# Designing a minibinder for a MarR family regulator

The target is a MarR family transcriptional regulator from Actinomycetes, or possibly one domain of it.

Target sequence: MVRRLTPQHQLTLTQGSVLGELVRNGPRRMSVLAELEGVRQPSMTDLVRRLTRLGLVTRRMDPEDRRAVLIEATEAGRRYIEELVLAREEFLRERLSAMGPAERAAIEAALPALRQLVDPAERAKWEES

Starting binder: MTEEQKKALRGLVLLVMIMTDDPEVKKAALSFILVESGLVKKKEVNPSYYRHGKRLLERLINQ

Computed backbone of the complex, before any changes:
Amino acid sequence: MVRRLTPQHQLTLTQGSVLGELVRNGPRRMSVLAELEGVRQPSMTDLVRRLTRLGLVTRRMDPEDRRAVLIEATEAGRRYIEELVLAREEFLRERLSAMGPAERAAIEAALPALRQLVDPAERAKWEES
Amino acid sequence: MTEEQKKALRGLVLLVMIMTDDPEVKKAALSFILVESGLVKKKEVNPSYYRHGKRLLERLINQ
């Protein structure tokens, strides 16, 4: 069983979302992160400072625009997200294996509906059912 | 809702209950599910929870 691994504190939902975005999609400008999270830029600036203090992100100059600053995940930030994903998968797997057959089957049968709800191209199937 | 939809929603709620023990994550996932299943209007939920719930569940299904 993988133990919960955090540097010093557990990240908030928004902190984890920002770090995950940077790990998955690479460096981003502060304004882009603020827009993606639906917050004002001063709030995102404060959030990025906190992630920087934790060693999970860093700032660097945009090579295509030397006046622009990009926020980027550090190697520690990448490890944090990777370990979080693995721990989440292990947590889910353990809970699924401890469930009875009826509950497990109910979850498995619901997965197509989840795809219908999350994917706009599939949404019509939910409404037709 | 149809009986098929009700069965699917019960399974999705169960999934949310077991995927995490964090109540904020549960609220986010449920906010998205309730809105997209048609049980509540989008304006009736916290927009931050809805956005995070969408991202959480998209990642879950697309892994």

Every structure and outcome here is computed, with nothing measured in a lab.

## Round 1

What does I18A do in the binder's first helix?

Prediction: The variant ranks higher. Isoleucine packs against target L92, R95, L96, M99 and I107, whereas alanine only grazes this area. Contact is lost, so perhaps the branched side chain crowds the site. A18 joins the working design.

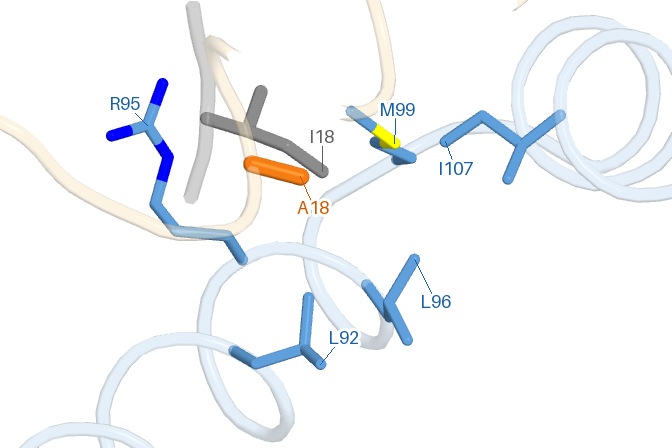
I18A near target L92, R95, L96, M99 and I107, with the old side chain gray, the new one orange and target residues blue. Only one of the repeated predictions is pictured each time, with dashes for its possible hydrogen bonds; the text follows the consensus of the predictions, so the two can differ.

## Round 2

How does the binder fare with I33K in helix 2 and L57W in helix 3?

Prediction: Computed binding drops sharply, and no reliable complex emerges. Binder I33 originally brushes target L117, and binder L57 rests on target L114. Either charge or bulk could be awkward beside these leucines. The pair is discarded.

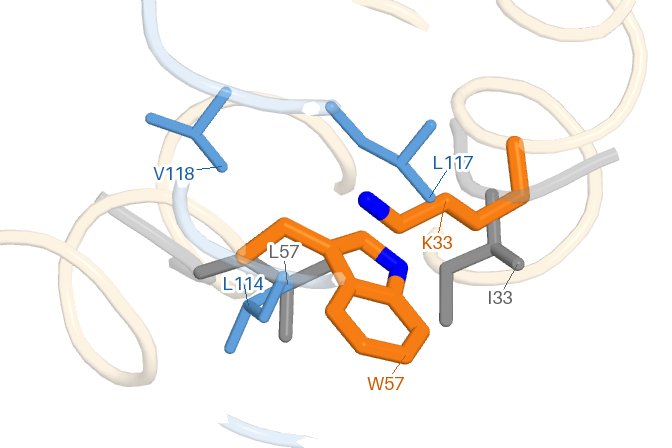
I33K and L57W with target L114, L117 and V118.

## Round 3

Does L12I, in helix 1, change anything?

Prediction: The ranking is essentially unchanged. Leucine contacts target A110 and L114; isoleucine keeps L114 and trades A110 for A113. This nonpolar patch appears to accept either isomer. The working design keeps leucine.

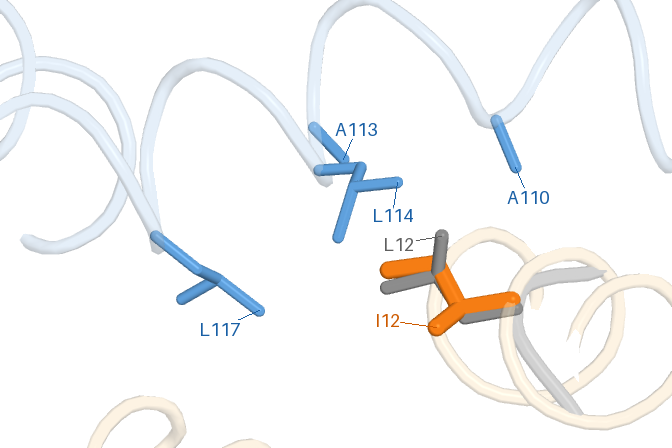
L12I beside target A110, A113 and L114.

## Round 4

What follows from combining L9R and L12F in helix 1?

Prediction: The predicted effect is strongly negative, leaving the binder's placement uncertain. Binder L9 normally lies against target W126, and binder L12 against target A110 and L114. Added charge or a rigid ring might disrupt this hydrophobic face. Neither substitution is kept.

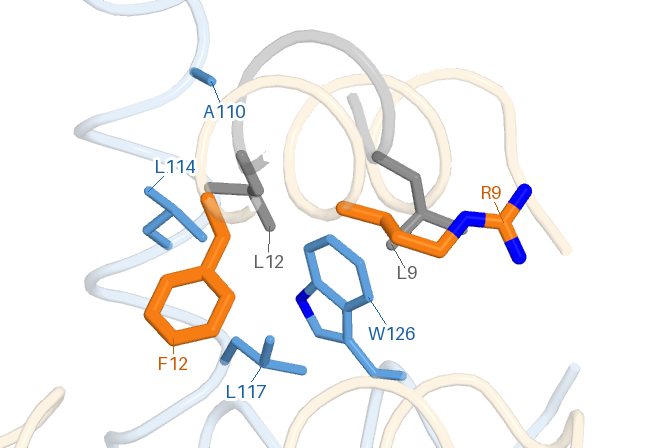
L9R and L12F with target A110, L114 and W126.

## Round 5

Where do A8M in helix 1 and I33Y in helix 2 leave the design?

Prediction: It ranks far lower, with no dependable binding arrangement. Binder A8 lightly touches target A110, A113 and W126, and binder I33 skims target L117. Both substitutions add bulk, and light contact need not mean spare room. Both are dropped.

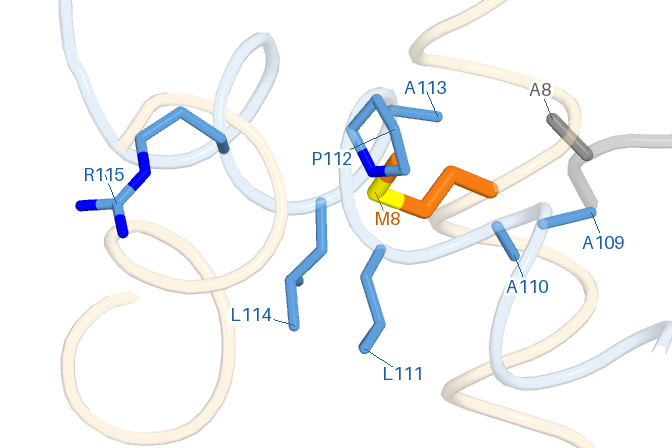
A8M near target A110, A113 and L114.

## Round 6

What happens with L14K in helix 1 and I61R in helix 3?

Prediction: Computed binding falls steeply, and the pose becomes unreliable. In the working design, binder L14 meets target E103 and I107, while binder I61 sits against target L111, L114 and R115. Burying either new charge could be costly, and R61 might also repel target R115. The original residues stay.

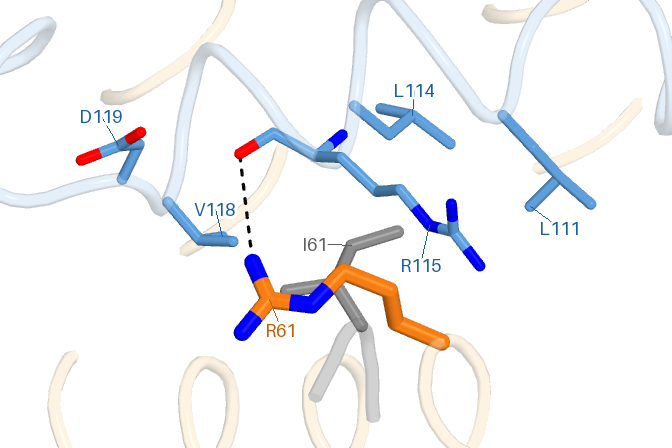
I61R among target L111, L114 and R115.

## Round 7

How does E24L in helix 2 combine with L57M in helix 3?

Prediction: The pair ranks much lower and yields no trustworthy complex. Binder E24 has only marginal contact with target L13, and binder L57 packs against target L114. These contacts do not explain so large a loss or reveal which substitution causes it. Both are set aside.

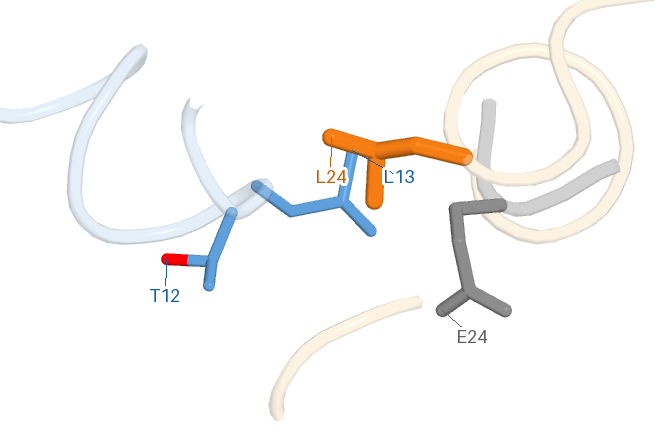
E24L beside target T12 and L13.

## Round 8

What is the effect of Q5V in helix 1 with D22L in the following loop?

Prediction: The predicted effect is heavily negative, with no clear docking position. Binder Q5 lies against target W126 and hydrogen-bonds to its backbone, which a valine side chain cannot do. Binder D22 only grazes target Q10, but may help shape its own loop. Either loss could matter, and neither substitution survives.

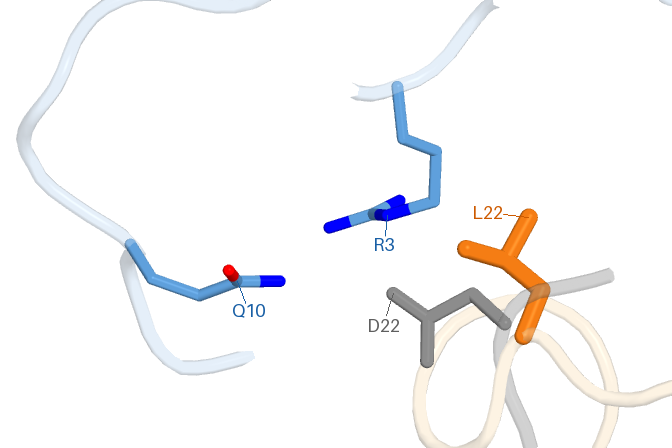
D22L near target R3 and Q10.

## Round 9

What does L12W do in helix 1?

Prediction: Computed binding goes down sharply. Tryptophan retains leucine's contact with target L114 but loses A110. Binder A8 and A18 gain some packing, yet binder L9 leaves target W126, and binder E36 and S37 lose backbone hydrogen bonds to target R123 and W126, respectively. The large ring probably shifts the interface, where the smaller isoleucine fits. Leucine remains.

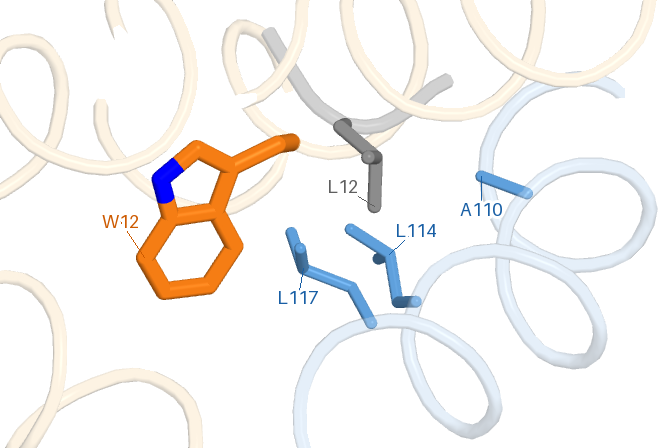
L12W with target A110, L114 and L117.

## Round 10

How do M19H in helix 1 and R51Q in helix 3 perform?

Prediction: The variant ranks far lower, and its position on the target is unresolved. Binder M19 ordinarily brushes target F91 and L92, while binder R51 hydrogen-bonds to the backbone of target E37. Histidine may be too polar for its surroundings, or glutamine too short for that bond. The pair is left behind.

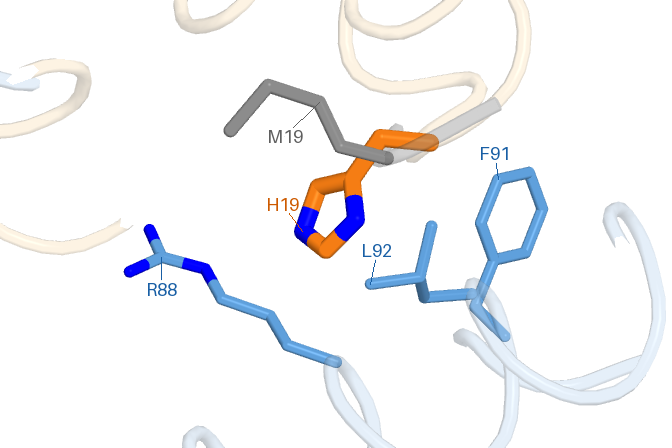
M19H near target R88, F91 and L92.

## Round 11

What comes of R55K and R59Q, both in helix 3?

Prediction: Computed binding goes up. Binder K55 preserves arginine's hydrogen bond to target S17 and salt bridge with target E37, though it loses the bond to target L36's backbone. Binder R59 presses a positive charge close to target R24; neutral Q59 touches it only lightly. Relief of that repulsion is plausible, but neither substitution is tested alone. Both enter the working design.

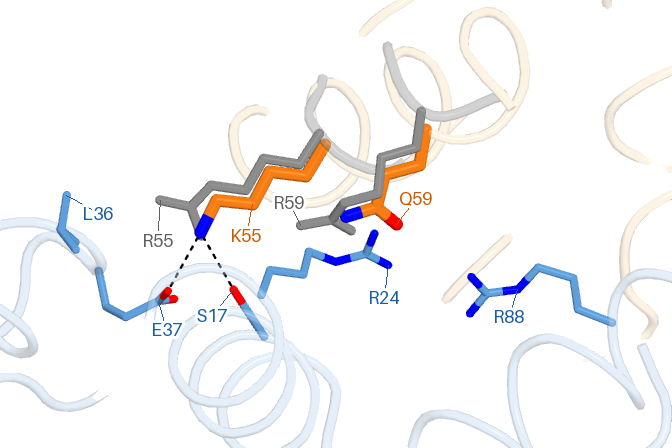
R55K and R59Q with target S17, R24, L36 and E37.

## Round 12

How does L60F, in helix 3, affect the design?

Prediction: The predicted effect is positive. Leucine scarcely reaches target L92, whereas phenylalanine packs against target L114. The ring seems to fill hydrophobic space that leucine leaves open. F60 is carried forward.

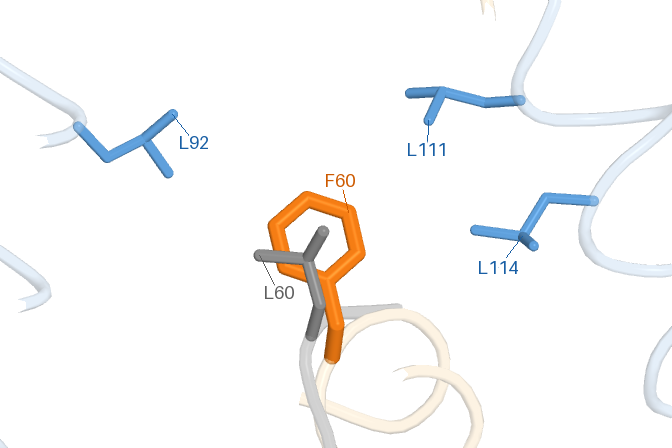
L60F among target L92, L111 and L114.

## Round 13

What does Q5E do in helix 1?

Prediction: The design ranks much lower. Glutamine's packing and hydrogen bond with target W126 disappear, and glutamate finds no stable partner. Binder T2 also loses target S129, binder L9 loses target W126, and binder E36 loses its backbone bond to target R123. Glutamine's amide can donate a hydrogen bond, unlike glutamate or valine, which may be what secures this region. Q5 stays.

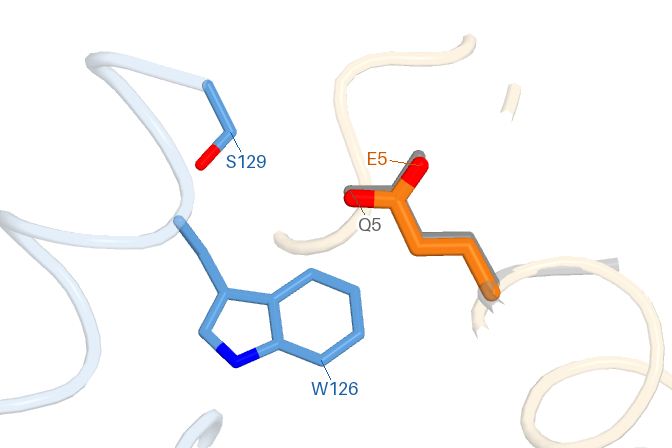
Q5E beside target W126 and S129.

## Round 14

What is the result of E36D in helix 2?

Prediction: Computed binding plunges, and no convincing complex forms. Binder E36 packs against target L117 and makes both a salt bridge and a backbone hydrogen bond with target R123. Aspartate has the same charge but is one carbon shorter, suggesting that reach matters here. Glutamate is retained.

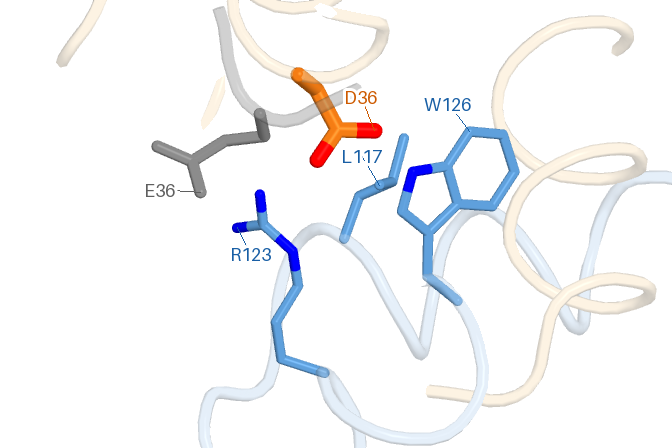
E36D with target L117, R123 and W126.

## Round 15

How does the binder respond to F60W in helix 3?

Prediction: The predicted effect is strongly negative. Phenylalanine's packing on target L114 is lost, and tryptophan makes no lasting target contact. New contacts from binder M19 to target L92 and binder S37 to target L117 do not compensate. The space apparently suits one ring better than either leucine or a double ring. F60 stays.

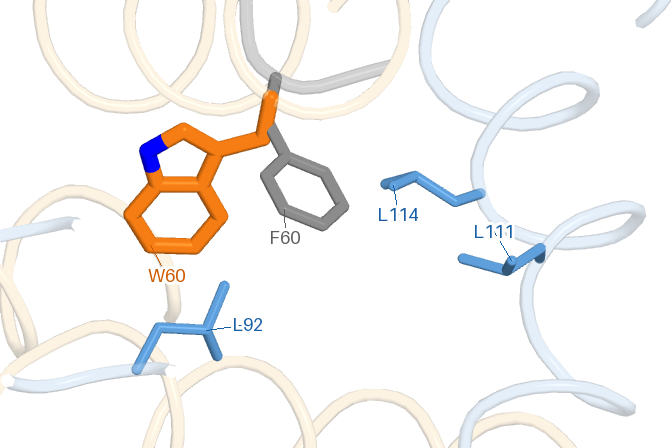
F60W near target L92, L111 and L114.

## Round 16

Where does L57F, in helix 3, rank?

Prediction: It ranks lower. Both side chains contact target L114, but with phenylalanine here, binder F32 loses its packing on target L117. The new ring may displace that neighbor. Leucine is kept.

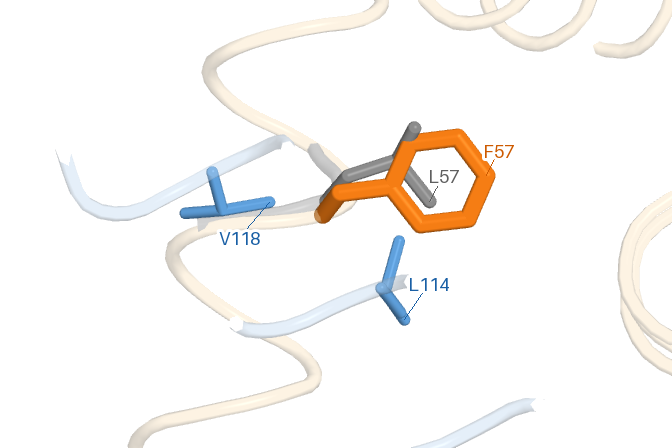
L57F beside target L114 and V118.

## What this target wants

The best design carries I18A, R55K, R59Q and L60F. It ranks far higher than the start, with a confidently predicted interface.

Final binder: MTEEQKKALRGLVLLVMAMTDDPEVKKAALSFILVESGLVKKKEVNPSYYRHGKKLLEQFINQ

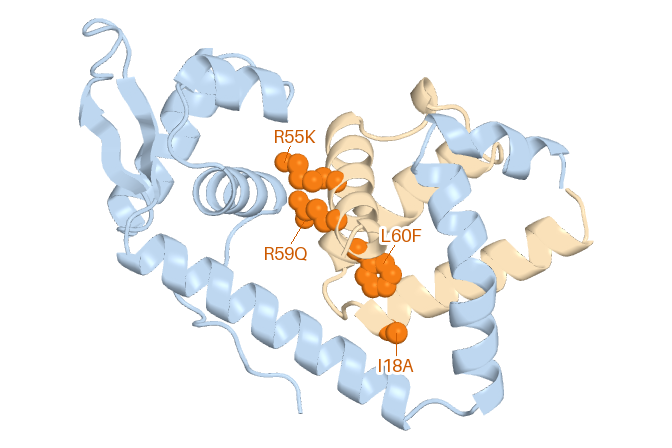
The whole final complex, with the target pale blue, the binder pale orange and the side chains that differ from the start as orange spheres.

The predictions favor closely fitted hydrophobic side chains along the target surface from I107 to V118. Binder L12, L57, F60 and I61 surround target L114, binder L14 and L15 meet target I107, and binder F32 covers target L117 and V118. Size matters: binder position 12 accepts leucine or isoleucine, 57 prefers leucine, 60 prefers phenylalanine, and 18 does better with alanine than isoleucine.

The favored polar contacts appear equally particular. Binder Q5 holds target W126, supported by binder L9 and S37, and binder E36 reaches target R123. Binder R51, H52 and K55 engage target E37, while neutral binder Q59 faces target R24, although the evidence for K55 and Q59 comes only as a pair.

The predictions argue against tryptophan at binder position 12 or 60, phenylalanine at 57, glutamate at 5 and aspartate at 36. Paired substitutions also suggest, less conclusively, keeping new charges off the hydrophobic face.